Biochemist: The target is a LysR family transcriptional regulator substrate-binding protein from Actinomycetes: MDDRGLDVSSVVWASEAVYLSIDPSRTTEPITVERLAERPLILPEARWGNADPTRRQLLERAQNAGVSLSPVVEVESPALALTLAARGVGDTVISLPLARSLGHLENLRWVSLDPPLPETFAFITRRDAHLSPATRVLMELATKHLGRLEVPPPR

The starting nanobody, numbered sequentially like the target, is: EVQLQASGGGLVQAGGSLRLSCAASGSTSGIRSMAWYRQSPGKERELVAKSIYGITEYADSVKGRFTISNDAAKNTVDLQMNSLKPEDTAVYYCNAELYPPGQRLDDDDDVWGQGTQVTVSS

The two are predicted to dock like this:
Amino acid sequence: MDDRGLDVSSVVWASEAVYLSIDPSRTTEPITVERLAERPLILPEARWGNADPTRRQLLERAQNAGVSLSPVVEVESPALALTLAARGVGDTVISLPLARSLGHLENLRWVSLDPPLPETFAFITRRDAHLSPATRVLMELATKHLGRLEVPPPR
Amino acid sequence: EVQLQASGGGLVQAGGSLRLSCAASGSTSGIRSMAWYRQSPGKERELVAKSIYGITEYADSVKGRFTISNDAAKNTVDLQMNSLKPEDTAVYYCNAELYPPGQRLDDDDDVWGQGTQVTVSS
Repeated sequence: MDDRGLDVSSVVWASEAVYLSIDPSRTTEPITVERLAERPLILPEARWGNADPTRRQLLERAQNAGVSLSPVVEVESPALALTLAARGVGDTVISLPLARSLGHLENLRWVSLDPPLPETFAFITRRDAHLSPATRVLMELATKHLGRLEVPPPR
Repeated sequence: EVQLQASGGGLVQAGGSLRLSCAASGSTSGIRSMAWYRQSPGKERELVAKSIYGITEYADSVKGRFTISNDAAKNTVDLQMNSLKPEDTAVYYCNAELYPPGQRLDDDDDVWGQGTQVTVSS
């Protein structure tokens, strides 16, 4: 909970960041940060201070493992990183639900990191705000959309 | 190959409790998450509860009444359902997501158990 007059909801949804490549030989098993350091990485970077939480967590893991990740390309957004990876410019690490929401990419394949890089999502609202019915419906729809991106349709 | 066996369904009065259990067998080392879904007639299958990396997730309609728990040593996931309502009547399905070896973004490598009927009478 943040005391800046904001409320953080309970965890709405949990998933992980995943490694993506068009090269099937690179996605045969979960990938360690040591092996990731050998890949041609495309990583997203916000303009100020590496604001991408996936990149931050990944760099922390690499630091703890004593390896350095040197991306061959840095881009403004996860959407661009995914697009370049789909075009074969390199490989990337993106949140799985975000990657699924950003487009249908038939030639990209994915695996987990080893160990996995978990991520959680929650809503942040002003503590004393009364949420309108329309806002509550929007939050419910966003939650359902995220769930569908994680869970495929029933067989 | 991974197989899931769900059990524990049945008929119960409103306000009562049931405990569903799902056991995974076979090549279970690659299981990433386990979850319970339900489907009422004429409705889409919906997530009820999910356990992934020790983090639990619940549908709003069941929070405070249902509890998911897993035993990684036994590869089981249970759903404790308390304060049951007629609206909880559905077929309940156990699901496991696997570490997918090179799947496409729009594909999955999920395993589903056979459904177990839960009926809550008023």

Structural biologist: Every structure and effect here is a computed prediction, with no experimental confirmation.

Biochemist: If we introduce I52V and Y99D, should we expect the binder to improve?

Structural biologist: No, expect a steep decline. Binder I52 in CDR2 rests on target A14, and Y99 in CDR3 on target S112 and P116. The variant has no reliable pose, perhaps because both side chains shrink and a charge replaces a packing ring.

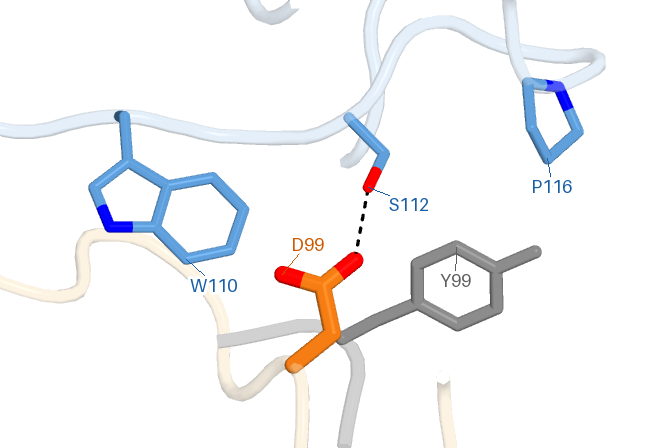
Y99D near target W110, S112 and P116, with the old side chain gray, the new orange and target residues blue. Dashes in these pictures mark polar contacts in a single prediction; the discussion ignores those that don't recur across predictions.

Biochemist: I'm tempted to drop I52W, L105F and D108S. Would I miss a better binder?

Structural biologist: No, predicted binding declines. In CDR3, binder L105 fills a largely hydrophobic pocket of target L20, A99, R100, L105, L108 and W110, while D108 touches target P152. Tryptophan might crowd target A14, but without a dependable pose the cause stays open.

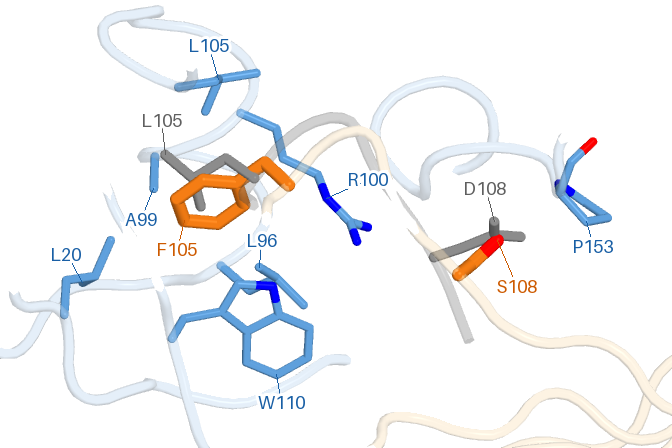
L105F and D108S with target L20, A99, W110 and P153.

Biochemist: Any binding penalty from I55L and G102A?

Structural biologist: Yes, a large predicted one, with no convincing pose. Binder I55 in CDR2 lies against target A14 and T120, and the backbone of G102 in CDR3 hydrogen-bonds to target T27 and R109. Both mutations are modest, and these contacts don't explain the drop.

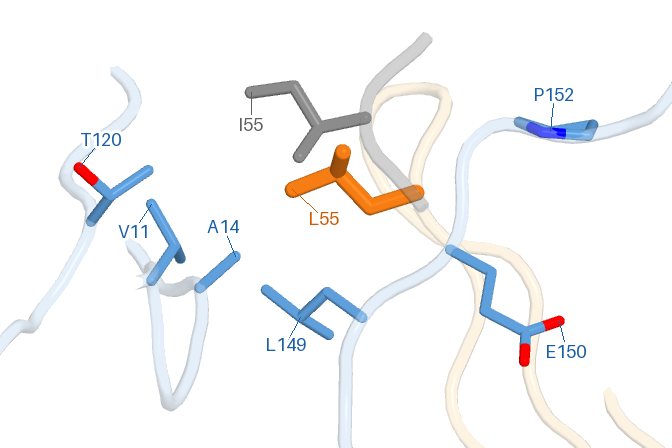
I55L near target A14 and T120.

Biochemist: Suppose we swap in Y53S and L105W. Is that an upgrade?

Structural biologist: No, a major predicted downgrade, and the pose is uncertain. Binder Y53 in CDR2 hydrogen-bonds to target E16 and packs against it, P116 and P118. Serine probably cannot cover that surface, though the bulkier pocket residue arrives simultaneously, so neither is tested alone.

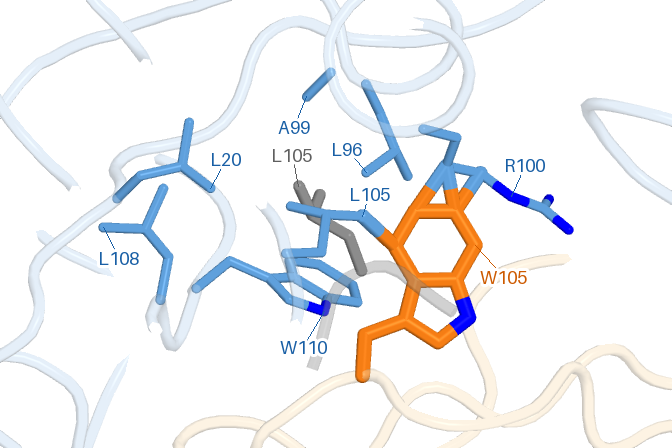
L105W among target L20, A99, R100 and W110.

Biochemist: Should we expect improvement from I55M, D107L and D108Y?

Structural biologist: No, expect no meaningful change. The binder shifts, and M55 meets target W13 and L146 instead of A14 and T120. CDR3 positions 107 and 108 lose their hold on target R100 and P152. Binder Y99 gains target R100, but salt bridges to target E16 and E150 disappear, so the changes may cancel. The starting design remains the running best.

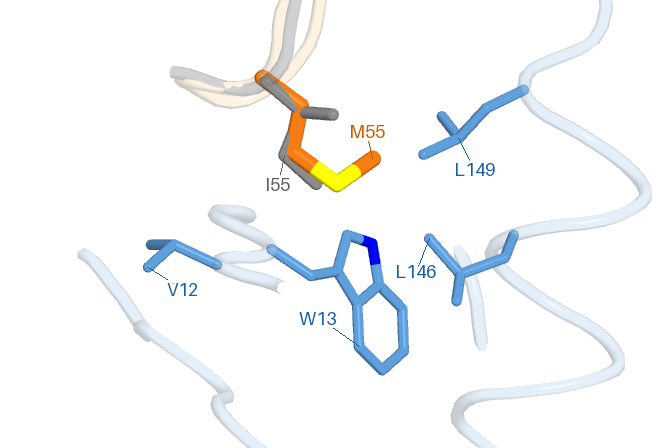
I55M near target W13 and L146, with the old binder overlaid on the new pose.

Biochemist: Would dropping Y53F and Q103W mean missing a better binder?

Structural biologist: Yes, keep them; predicted binding improves, and this becomes the running best. Binder F53 gives up the hydrogen bond to target E16 but keeps the ring packing, so the hydroxyl looks dispensable. In CDR3, W103 retains glutamine's backbone pairing with target W110 and spreads onto T28, P30 and V111. That extra coverage may help, though the mutations share the credit.

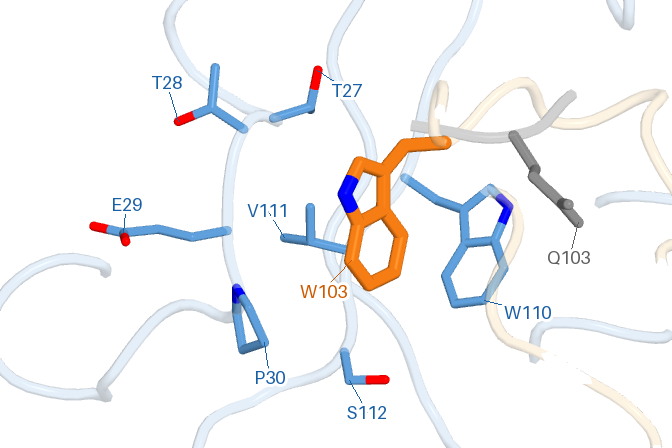
Q103W beside target T28, P30, W110 and V111.

Biochemist: Any penalty from F53V and E97L?

Structural biologist: Yes, a heavy predicted penalty, with no settled pose. Replacing binder E97 in CDR3 should relieve repulsion from target E150, but valine probably cannot reach across target E16, P116 and P118 as phenylalanine does.

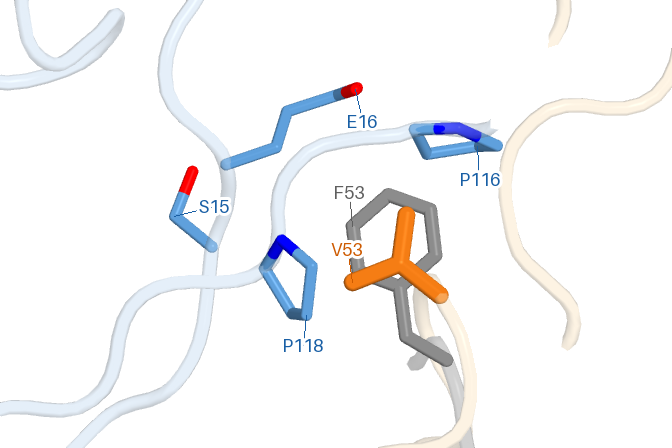
F53V beside target S15, E16, P116 and P118.

Biochemist: Would W103A with D106G be an upgrade?

Structural biologist: No, a predicted downgrade. Binder A103 still pairs with target W110's backbone but loses T28, P30 and V111. Next along CDR3, position 106 loses its contact with target L105, and the pose moves. This fits the idea that the large ring matters, without isolating it.

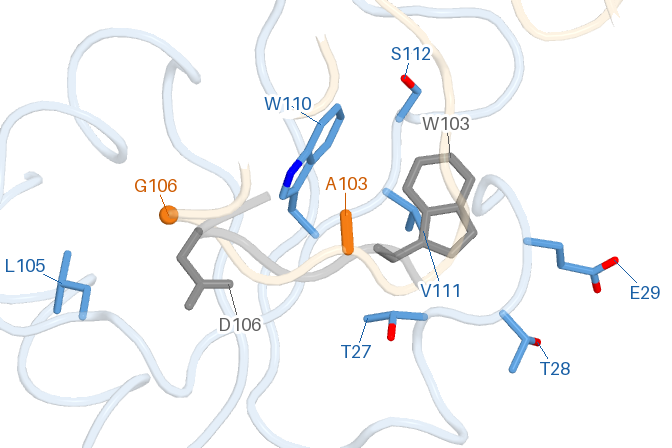
W103A and D106G near target T28, L105, W110 and V111.

Biochemist: If we introduce E57I and L105I, should the binder improve?

Structural biologist: Yes, improvement is expected, and both carry forward. In CDR2, binder I57 trades a hydrogen bond to target A14's backbone for packing along V11, V12, W13 and A14, a nonpolar stretch that plausibly suits isoleucine. Binder L47 and K50 also settle onto W13. I105 stays in the pocket but loses target L105 and W110.

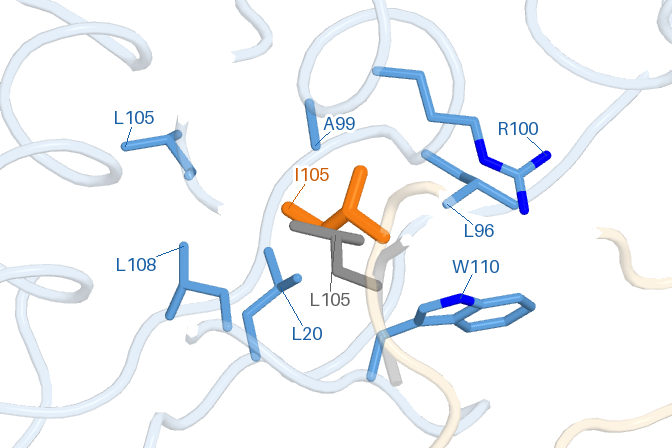
L105I among target L20, A99, R100 and L108.

Biochemist: I'm tempted to skip S33A, G102E and I105L. Would I miss anything?

Structural biologist: Yes, they are predicted to bind better, giving a new running best. The restored binder leucine reaches target L105 and W110 again. E102 keeps the backbone hydrogen bond to target R109 but loses the one to T27. Position 33 in CDR1 has no lasting target contact either way. Fuller pocket packing is a plausible contributor.

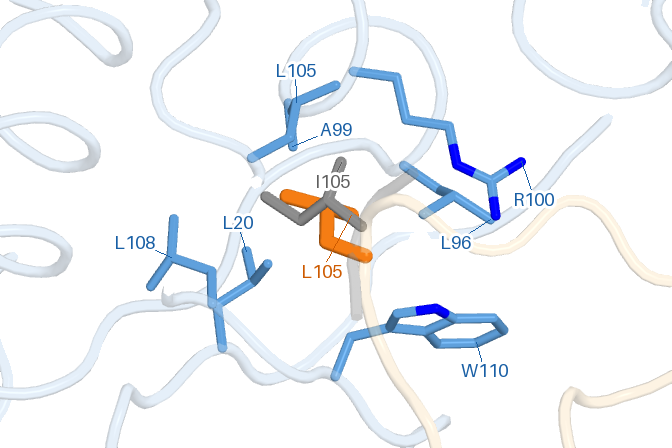
I105L among target L20, L105, L108 and W110.

Biochemist: Do R32Y and I55V carry a penalty?

Structural biologist: Yes, a severe one in the prediction, which finds no trustworthy pose. Binder R32 in CDR1 forms salt bridges with target E16 and E150, which neutral tyrosine cannot replace. Valine at 55 may also fall short of target T120.

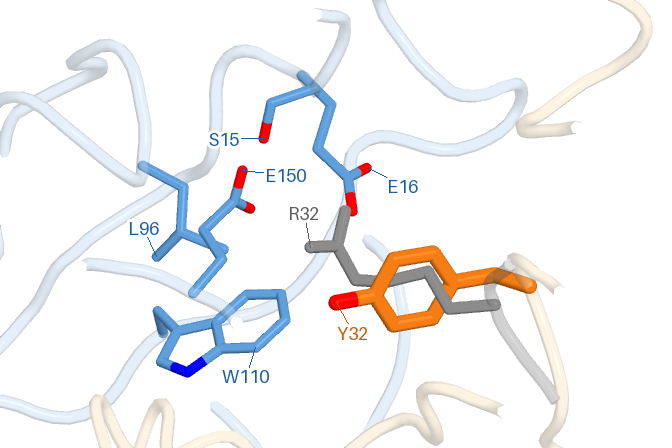
R32Y near target E16 and E150, with the variant overlaid on the earlier pose.

Biochemist: Suppose we swap in I57V and L105E. An upgrade?

Structural biologist: No, a large predicted downgrade. Binder V57 still covers target V11 through A14, but E105 abandons the pocket for a salt bridge with target R109, and binder W103 loses its backbone pairing with target W110. Burying a charge is costly, and the salt bridge apparently cannot repay the lost packing.

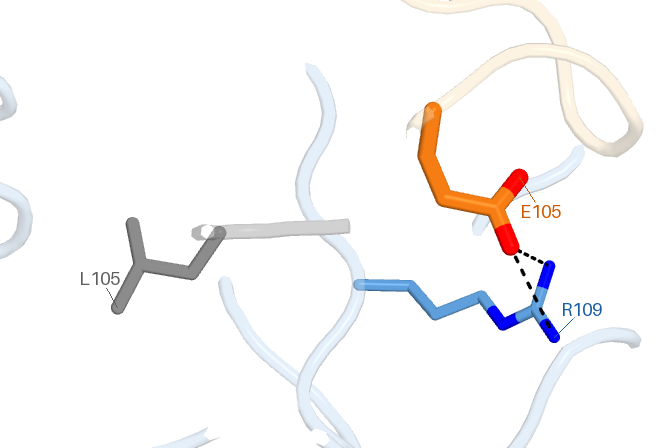
L105E beside target R109, with the old binder overlaid on the new pose.

Biochemist: Should we expect L105W and D110T to improve things?

Structural biologist: Yes, improvement is expected, and they join the running best. Binder W105 fills the pocket, additionally reaching target L96, and hydrogen-bonds to target L108's backbone. In CDR3, T110 packs against target V151, which aspartate only grazes, and binder Y99 gains a hydrogen bond to target E16. So the pocket can take tryptophan; its earlier poor showing may reflect Y53S or the different background.

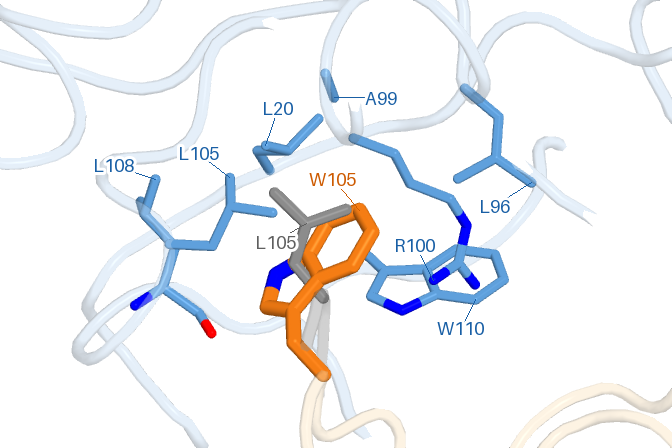
L105W among target L20, L96, L108 and W110.

Biochemist: Would I miss a better binder by dropping P100A and T110W?

Structural biologist: No, predicted binding falls sharply. In CDR3, binder A100 only brushes target W110, where proline packs, and neighboring Y99 loses target E16 and W110. The new tryptophan spans target E150, V151 and P152, yet that doesn't compensate. Proline's rigidity may be what holds the loop in place.

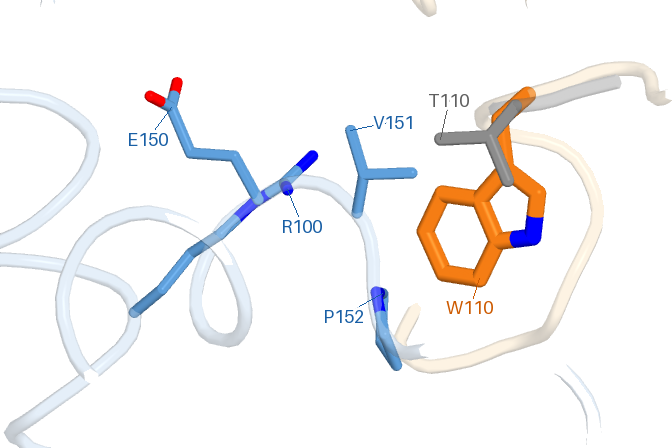
T110W near target E150, V151 and P152.

Biochemist: Any penalty from F53R, W103R and W105L?

Structural biologist: Yes, a large predicted penalty. The pose shifts, and binder R53 leaves target E16 and P118, forming a salt bridge with D114. R103 keeps its backbone pairing but loses packing on target P30, W110 and V111, while L105 no longer reaches target L96. Leucine serves well in earlier steps, so I suspect the arginines.

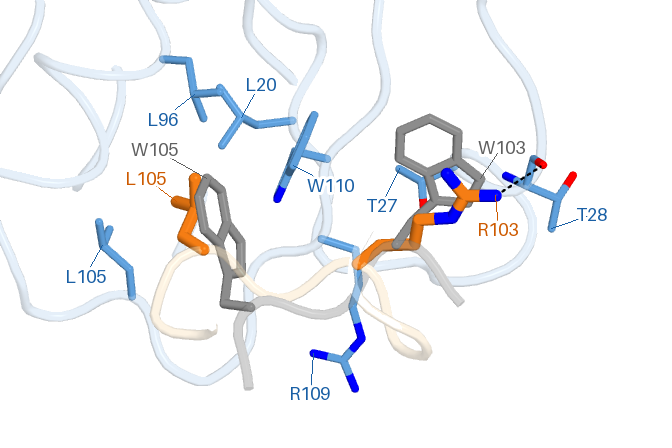
W105L and W103R near target L20, T28, R109 and W110.

Biochemist: Would R32I with T110N be an upgrade?

Structural biologist: No, a steep predicted downgrade, without a credible pose. Isoleucine cannot reproduce binder R32's salt bridges to target E16 and E150 or its hydrogen bond to S15. As with tyrosine, the missing charge is a likely culprit, though asparagine may also suit target V151 less than threonine does.

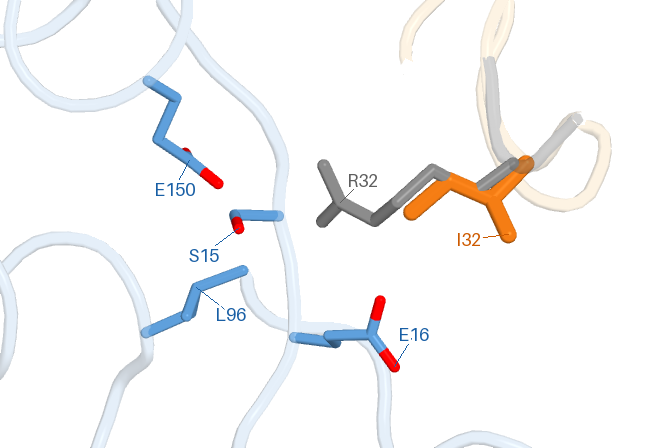
R32I near target S15, E16 and E150, with the variant overlaid on the earlier pose.

Biochemist: If we introduce Y99E and R104N, should binding improve?

Structural biologist: No, expect a sharp decline; the pose is unresolved. Glutamate would remove binder Y99's ring from target W110 and S112 and put negative charge near target E16. Binder R104 in CDR3 packs against target R109 despite their like charges, and asparagine may lose that contact.

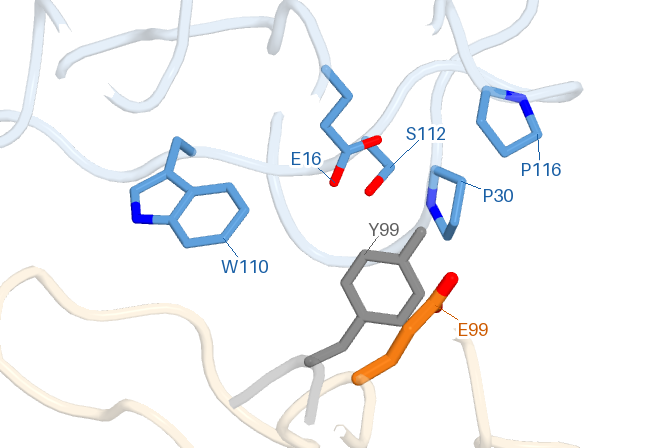
Y99E near target E16, W110 and S112.

Biochemist: I'm tempted to drop K50S and R104F. Would I lose a better binder?

Structural biologist: No, predicted binding is far weaker, with no clear pose. Binder K50 in CDR2 lies on target W13 and hydrogen-bonds to A14's backbone, probably beyond serine's reach. Again, removing the like charge beside target R109 brings no rescue, though a second mutation clouds the reading.

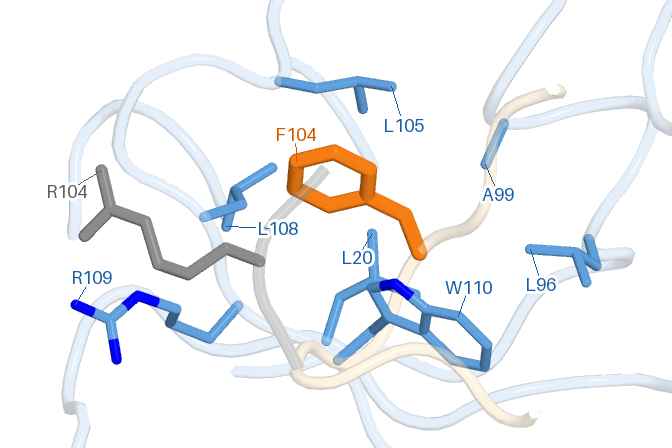
R104F near target L108, R109 and W110, with the variant overlaid on the earlier pose.

Biochemist: Which design is best overall?

Structural biologist: The one carrying S33A, Y53F, E57I, G102E, Q103W, L105W and D110T. It has a confidently modelled interface and is predicted to bind far better than the start: EVQLQASGGGLVQAGGSLRLSCAASGSTSGIRAMAWYRQSPGKERELVAKSIFGITIYADSVKGRFTISNDAAKNTVDLQMNSLKPEDTAVYYCNAELYPPEWRWDDDDTVWGQGTQVTVSS

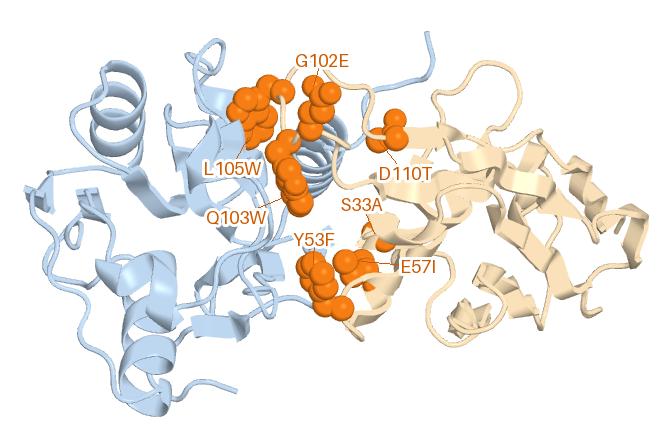
The final complex, with the target pale blue, the binder pale orange and side chains that differ from the start as orange spheres.

Biochemist: What does this target want from a binder?

Structural biologist: The predictions favor broad hydrophobic packing supported by well-placed polar contacts. In CDR3, that means tryptophan or leucine at binder 105 for the pocket around target L20 and A99, and tryptophan at 103 over target P30, W110 and V111, with Y99 and P100 retained. Threonine at binder 110 fits against target V151. In CDR2, they favor a ring at 53 over target P116 and P118, isoleucine at 57 along target V11 to A14, and keeping K50, I52 and I55. Binder R32 supplies positive charge for target E16 and E150.

They disfavor charge at binder 105, acids at 99, small residues or arginine at 53 and 103, and neutral replacements for R32. Removing the like charges at binder E97 and R104 shows no predicted benefit in the combinations tried. Because every step combines mutations, each of these preferences remains an inference.